Designing a minibinder against a Mesorhabditis diphosphoinositol-polyphosphate diphosphatase

An exposed strand poses an awkward chemical problem: its backbone offers hydrogen bonds that water already satisfies, while the greasy side chains beside it can only be covered by something of matching shape. This site on the diphosphoinositol-polyphosphate diphosphatase of Mesorhabditis presented that mixture, with charged residues at its edges. The binder was an 83-residue miniprotein. All structures and binding effects described here were computed, and none was measured.

Target sequence: MDESLIASTSSLSSSSSSTISSTICGGKPLWKQSKHNGERLLDRDGYRQRAAALCLRRGQKSIEVLLINGGTEGEWVVPGGGVERAESPLDAAVRELEEEAGVRGDVLGTIGVFEEGHRKRRSSLVVLSPKEELKVWEEGALGRQRRWMSMDEAILLVKDSHKPILQAIPYN

Starting binder: MSKITLKAVLEKIGNDEKLIDIFFDFLEEQVEYNRKLKEKYEKEGKKPSAEDFPILPYDPDELEEERRELFLKLAEKLEKESQ

Here is the predicted structure of the unmutated complex.
């Protein structure tokens, strides 16, 4: 889901009774409307340069990955966003993980580049370890949720366009 | 010949609790290694890029020898414990 023009709404929502629908204004979730509009970097063939934050932790019986809810009910997505002019893809992954999922992570490394051809996006897939999970974070204050999932659950629930990111991480 | 990828590592690990432990011990070592490498880059005035920190590269033959040895060490530990 692409960024859109920012609505002028600066604060919203009662967290005690909120659902995803109560944090939506103008047909889009509030976190989509208030998204920071940094300069986008393009590759030489016009693809947007992005970073995806694959944050992994040890679960009790599986490796777990952190997802955030998307713009549609029941939709989950891998945290990530555009790389800004003055940052590396690694920095972008760290920043996006904190902004979107409320986790401060340490970069472990990269897997490679994942292309979304029909959207002309190239995402550096950055693997992170969680260092701190914040109870209050930028998009969480706007109603965005985060959820640790087993790889099996994540592959089932993640947005179709993001499944290839997780399908590089099989289960058995 | 398959590339060494996060996919290949996770396939080998599966849901084996012992292999999961080995993987996360490796990840903790990578955090410390990468912290030191980032300090080195800052001291040299370099900005890190995604290519500087491959964890499970698509093509391990393109890694510098030291980094390749780190990944081979993980593979060795996983092999030892998977018998």
């Amino acid at each position: 889901m692409d960024e859109s023009l920012i609505a002028s709404t600066s604060s919203l929502s009662s967290s005690s009774s909120s659902t995803i629908s109560s944090t939506i204004c103008g047909g889009k979730p509030l976190w989509k409307q208030s998204k920071h509009n940094g300069e986008r970097l393009l590759d030489r063939d016009g693809y947007r340069q992005r970073a995806a934050a694959l944050c992994l932790r040890r679960g009790q019986k599986s490796i777990e990955v952190l997802l955030i809810n998307g713009g549609t009910e029941g939709e989950w997505v891998v945290p990530g966003g555009g790389v800004e002019r003055a940052e590396s893809p690694l920095d972008a992954a760290v920043r996006e993980l904190e902004e979107e999922a409320g986790v401060r992570g340490d970069v472990l490394g990269t897997i490679g580049v994942f292309e979304e051809g029909h959207r002309k996006r190239r995402s550096s897939l950055v693997v992170l370890s969680p260092k701190e999970e914040l109870k209050v974070w930028e998009e969480g204050a706007l109603g965005r949720q985060r959820r640790w999932m087993s790889m099996d659950e994540a592959i089932l629930l993640v947005k179709d366009s993001h499944k290839p990111i997780l399908q590089a991480i099989p289960y058995n | 010949m398959s590339k060494i990828t996060l996919k290949a590592v996770l396939e080998k690990i599966g849901n084996d609790e012992k292999l999961i432990d080995i993987f996360f011990d490796f990840l903790e070592e990578q955090v410390e290694y990468n912290r030191k490498l980032k300090e080195k880059y800052e001291k040299e005035g370099k900005k890190p890029s995604a290519e500087d920190f491959p964890i499970l590269p698509y093509d391990p033959d393109e890694l510098e020898e030291e980094r390749r040895e780190l990944f081979l060490k993980l593979a060795e530990k996983l092999e030892k414990e998977s018998q």

In the starting model, the binder's first two helices lay against target Arg58, Ile63, Leu108 and Ile111, and the loop after them ran along the target strand carrying Thr110. Each mutant was made from the current lead, the best design up to that point, and compared with it.

The first mutant paired I20E with Q30F, both in the second helix. Binder Ile20 had rested against target Ser62 and Ile63, while Gln30 grazed target Leu108. The computed call for this pair was that binding went sharply down. No reliable bound arrangement emerged. Putting a carboxylate where a hydrocarbon had covered Ile63 was a plausible cost, though the new ring could also have interfered.

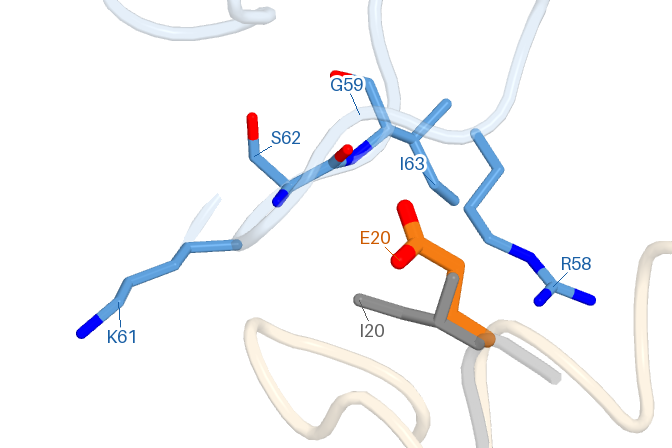
The I20E swap overlaid on the earlier pose near target Arg58, Ser62 and Ile63, with the old side chain gray, the new one orange and target residues blue. Dashes in these pictures mark polar contacts in a single prediction; the text counts only contacts that most of the models share.

Next came I13L in the first helix and F24Y in the second. Both old residues had touched target Ile63, and binder Phe24 also lay against target Arg57 and Arg58. On a quick pass, the swaps seemed to hurt predicted binding. The binder could not be placed with confidence. Both changes were conservative, so I suspected that this patch had little room for either an added hydroxyl or different branching.

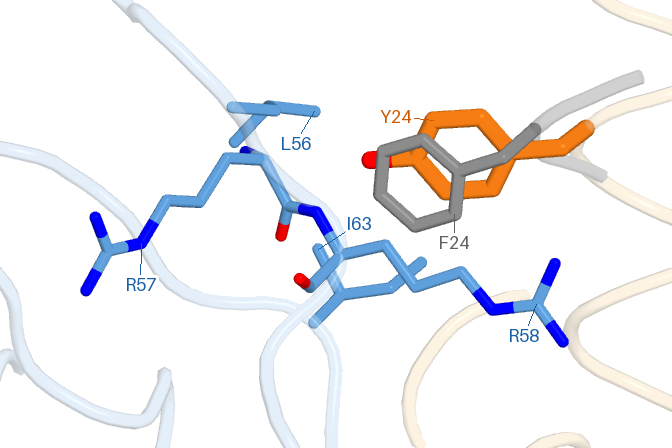
The F24Y swap beside target Leu56, Arg57, Arg58 and Ile63.

Another mutant combined two loop swaps, N15D and I55F. Binder Asn15 had brushed target Lys61 and Ser62. Binder Ile55 had covered target Leu108, Gly109, Thr110 and Val127, sharing a backbone hydrogen bond with Thr110. Following these swaps, the target was predicted to be bound far better than by the starting design, and this mutant became the current lead.

The new Phe55 lay across target Leu108, Gly109, Ile111 and Val127, while Asp15 stayed peripheral. Binder Gln30 now packed against target Leu108 and bonded to its backbone, and binder Ile20 reached target Arg58, although the bonds from binder positions 50 and 55 to Thr110 disappeared. The broader ring probably covered the hydrophobic strand surface more fully, but the two swaps were not separated.

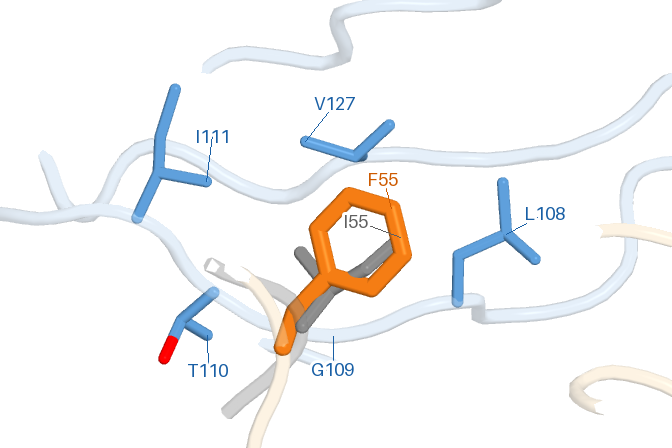
The I55F swap among target Leu108, Gly109, Thr110, Ile111 and Val127.

On that background, Q30N shortened the glutamine that engaged target Leu108, and A50K replaced a loop alanine that skimmed target Leu90. Seemingly, this mutant's modelled affinity was much lower than the current lead's. Binder Asn30 kept the hydrogen bond but lost the packing, while Lys50 leaned on Leu90 and bonded to target Ser124. The lost packing or the cost of desolvating a lysine may have outweighed the added contacts.

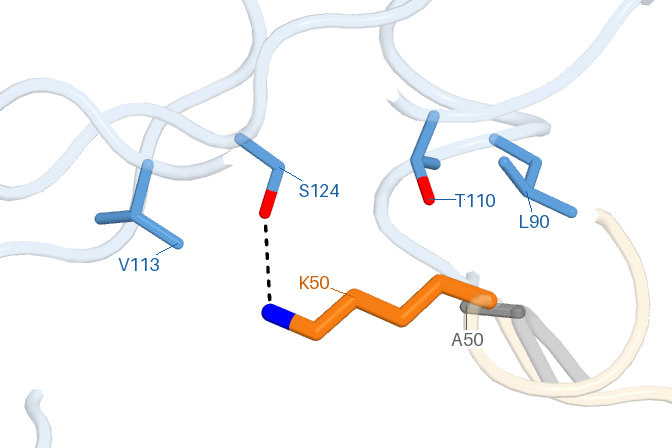
The A50K swap near target Leu90, Thr110, Val113 and Ser124.

L6V and F55D changed a first-helix leucine that touched target Ile111 and the loop ring that lay between target Leu108, Ile111 and Val127. I'd call this pair a heavy loser for predicted binding. The model found no dependable complex. An aspartate would have had to shed water against a largely nonpolar surface, which seemed the likelier problem, though the shorter valine might have added to it.

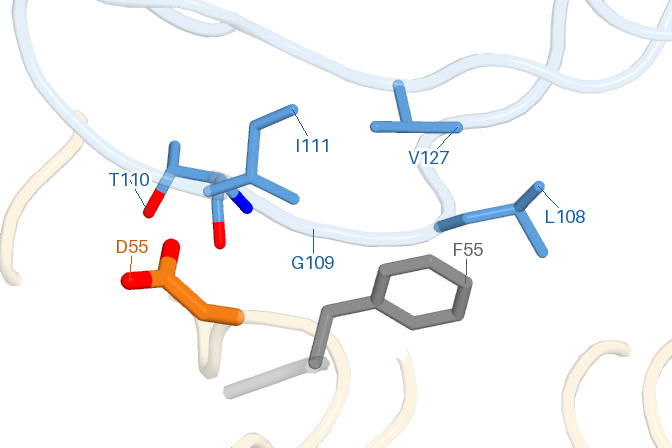
The F55D swap overlaid on the earlier pose near target Leu108, Ile111 and Val127.

D21E lengthened the second-helix aspartate that formed a salt bridge with target Arg58, while F55I returned the ring over target Leu108 and Val127 to isoleucine. In terms of computed binding, this was a long step backward, and the binder's placement became uncertain. Since Asp15 was still present, the result supported Phe55 as the source of the earlier gain. It fell short of proof, because the longer acid could have disturbed the salt bridge.

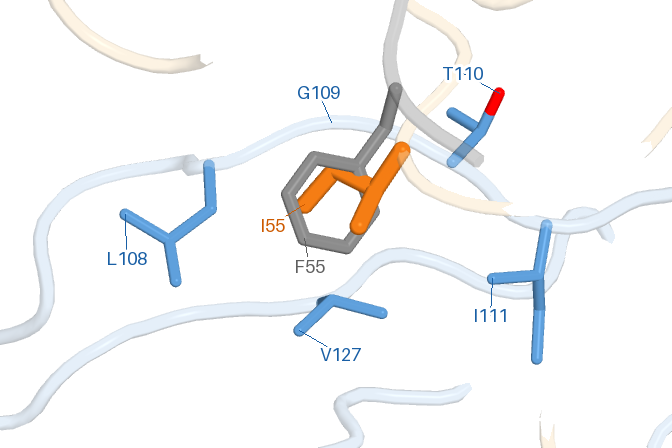
The F55I swap beside target Leu108, Gly109, Thr110, Ile111 and Val127.

E17D and Q30L both fell in the second helix. Binder Glu17 had only grazed target Arg58, whereas Gln30 both packed and hydrogen-bonded at target Leu108. At a glance, the pair appeared to weaken modelled binding. Asp17 remained marginal, and Leu30 kept the packing without the bond. Contacts from binder Lys7 to target Ile169 and from binder Phe53 to target Val107 also went, while hydrogen bonds appeared elsewhere, so no single cause stood out.

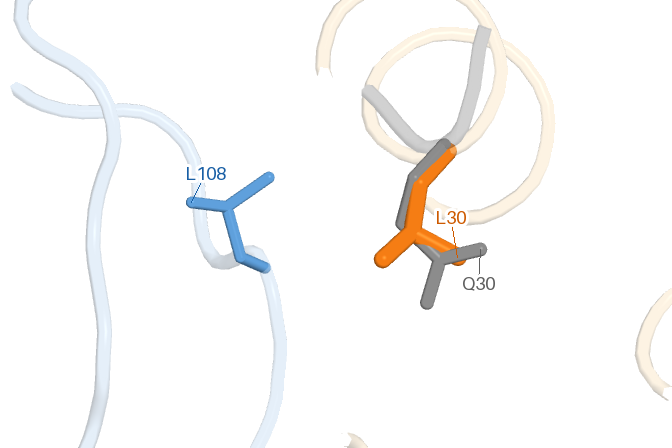
The Q30L swap next to target Leu108.

I20E then returned alongside Q30Y. In the current lead, binder Ile20 touched target Arg58, Ser62 and Ile63, and Gln30 engaged target Leu108. With these swaps, the target was expected to be bound far worse. Glu20 traded its packing for a salt bridge to Arg58, and Tyr30 touched Leu108 without bonding to it. Binder Asn34 also lost its bond to the backbone of target Val107. Both mutants carrying Glu20 fared badly, suggesting that nonpolar cover mattered more here than another charge pair, but both also had an aromatic at position 30.

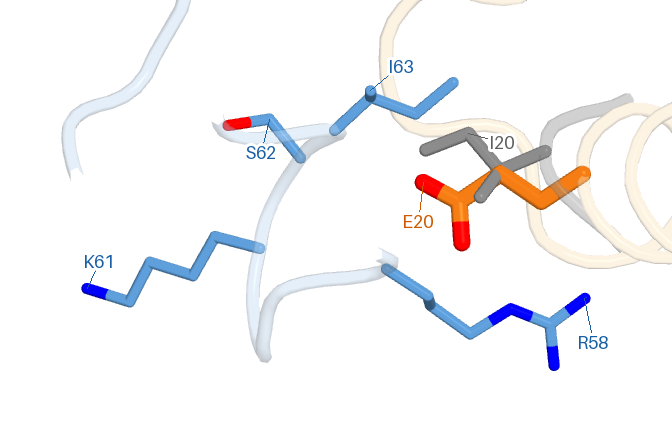
The I20E swap among target Arg58, Lys61, Ser62 and Ile63.

N34L replaced the second-helix amide that bonded to the backbone of target Val107, and F55E replaced the ring over target Leu108 and Ile111. The mutant's computed affinity was, apparently, far below the current lead's. No trustworthy pose was found. Leucine's side chain could not make the hydrogen bond, and glutamate presumably suited the greasy patch no better than aspartate had.

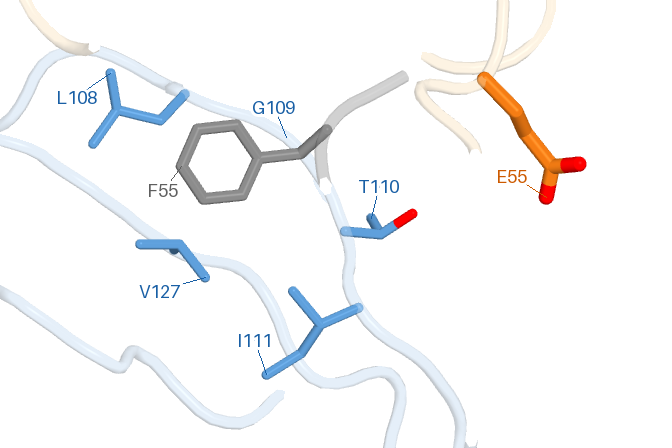
The F55E swap overlaid on the earlier pose near target Leu108, Ile111 and Val127.

F24L came with the loop swap S49K. Binder Phe24 had lain against target Arg57, Arg58 and Ile63, while Ser49 scarcely reached target Leu90. I'd count this one a major loss in predicted binding. The complex was again poorly defined. Given how little the serine touched, I suspected the missing ring, whose flat face could cover both isoleucine and the aliphatic parts of arginine.

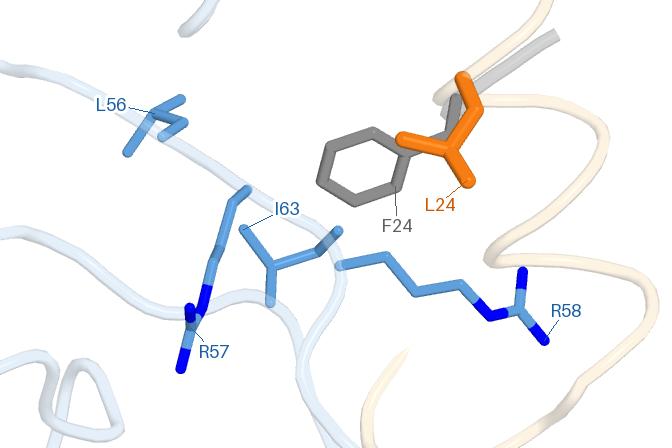
The F24L swap beside target Leu56, Arg57, Arg58 and Ile63.

I13L was then paired with L27F. Binder Ile13 had contacted target Ile63, and Leu27, in the second helix, had contacted target Leu108. For modelled binding, this was a large retreat from the current lead. Phe27 additionally reached target Leu56, but Leu13 nearly let go of Ile63, and binder Lys7 and Phe53 lost target Ile169 and Val107, respectively. Extra bulk in the middle of the interface may have unsettled the fit around it.

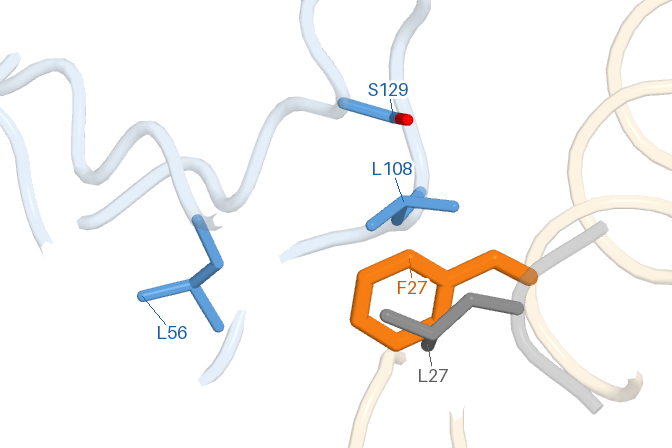
The L27F swap near target Leu56, Leu108 and Ser129.

Q30M and P57R replaced the glutamine bonded to target Leu108 and a loop proline that just brushed target Ile111. Here the predicted call was that binding went up, and both swaps joined the current lead. Arg57 packed against Ile111, while Met30 made only glancing contact with Leu108. Binder Lys38 gained a salt bridge to target Asp91, and the backbones of binder Ala50 and Phe55 bonded to target Thr110 again, although binder Val31 left Leu108 and binder Phe53 left target Val107.

Removing proline may have let the loop settle, with arginine's long stem providing cover. Neither swap was tested alone, however, and the Thr110 bonds had also returned in losing mutants, so they could not explain the gain by themselves.

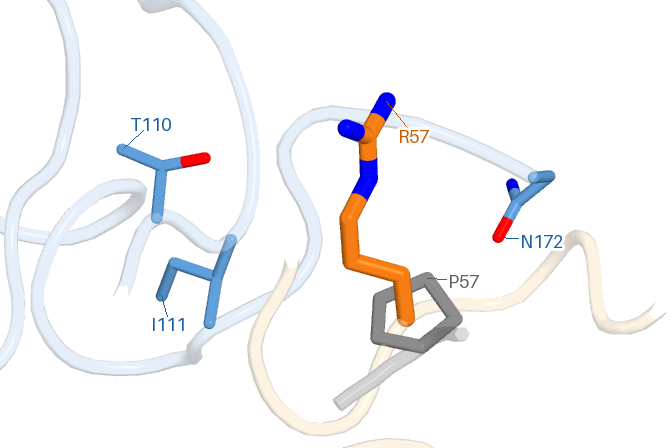
The P57R swap beside target Thr110, Ile111 and Asn172.

F53E and R57E put two acids into that loop. Binder Phe53 had rested on target Leu90 and paired its backbone with target Thr110, while Arg57 covered target Ile111. On a quick reading, the swaps seemed to hurt computed binding badly. Glu53 held no stable contact, Glu57 only skimmed Thr110, and the binder shifted, with its Phe23 leaving target Leu56 and Ile63. The loop had probably lost a hydrophobic anchor.

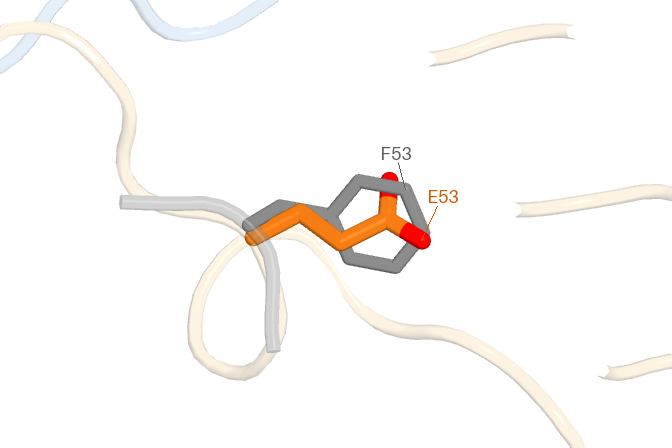
The F53E swap, with the previous binder overlaid on the new pose.

E17Q and F53T changed the glutamate at the fringe of target Arg58 and the ring on target Leu90. After these swaps, the target was predicted to be held much more weakly than by the current lead. Gln17 brushed target Gly59, Gln60 and Lys61, Thr53 made no lasting contact, and binder Phe55 lost target Ile111. A neutral residue had now disengaged at position 53 just as the acid had, which pointed to the missing ring more than to charge alone.

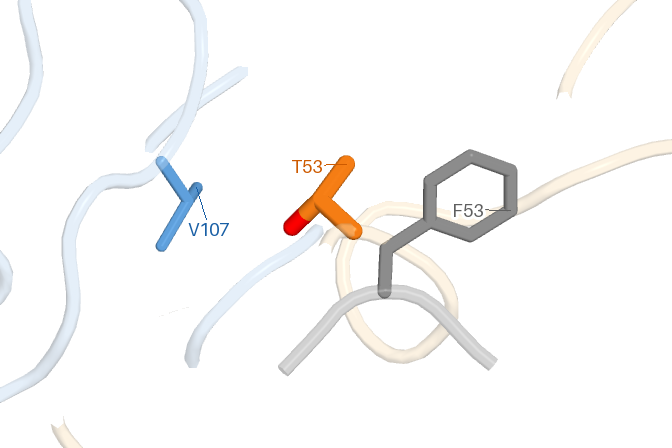
The F53T swap near target Val107, with the previous binder overlaid on the new pose.

L6Y and F23L altered the first and second helices. Binder Leu6 had touched target Ile111 and Ala168, and Phe23 had spanned target Leu56 and Ile63. Seemingly, the expected affinity fell far below the current lead's. Tyr6 kept both partners, but Leu23 reached only Ile63, and binder Lys7, Ile13 and Arg57 each lost packing. Enlarging one side chain while shrinking the other may have spoiled how the helices sat.

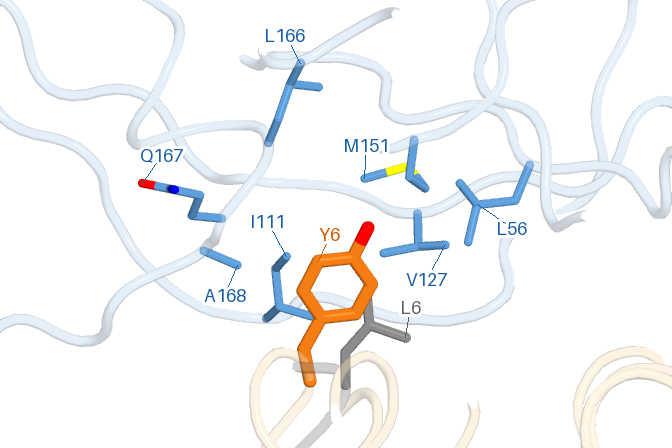
The L6Y swap among target Leu56, Ile111, Val127, Met151 and Ala168.

The best design overall carried N15D, Q30M, I55F and P57R. It was predicted to bind far better than the start, with a confidently modelled interface.

Final binder: MSKITLKAVLEKIGDDEKLIDIFFDFLEEMVEYNRKLKEKYEKEGKKPSAEDFPFLRYDPDELEEERRELFLKLAEKLEKESQ

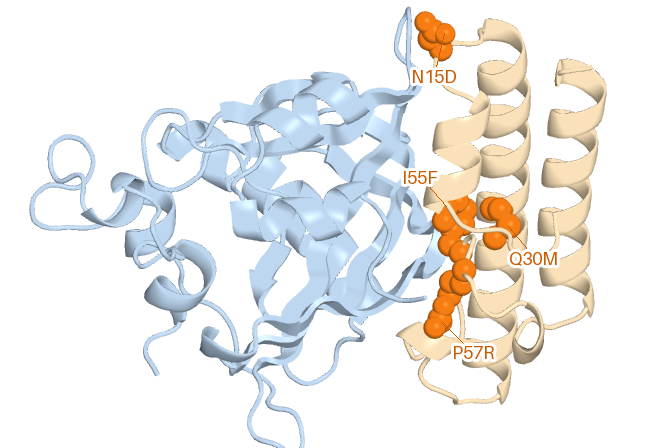
The final complex, with the target pale blue, the binder pale orange and the side chains changed by N15D, Q30M, I55F and P57R as orange spheres.

The predictions favored well-fitted hydrophobic cover in two places. Around target Leu56, Arg58 and Ile63, that meant isoleucines at binder positions 13 and 20 and phenylalanines at 23 and 24. Around target Leu90, Leu108, Ile111 and Val127, it meant phenylalanines at binder positions 53 and 55, supported by leucines at 6 and 27 and by Arg57, which arrived together with Met30. Polar contacts framed this cover: binder Asp21 and Lys38 paired with target Arg58 and Asp91, binder Asn34 bonded to the strand backbone, and the loop backbone met target Thr110.

Because every swap came with a partner, the single-position preferences remained inferences. With that caution, the predictions argued against acids at binder positions 20, 53 and 55, against giving up the interface phenylalanines, and against extra bulk at 6, 24 and 27. They also discouraged trading existing nonpolar packing for an added hydrogen bond or salt bridge.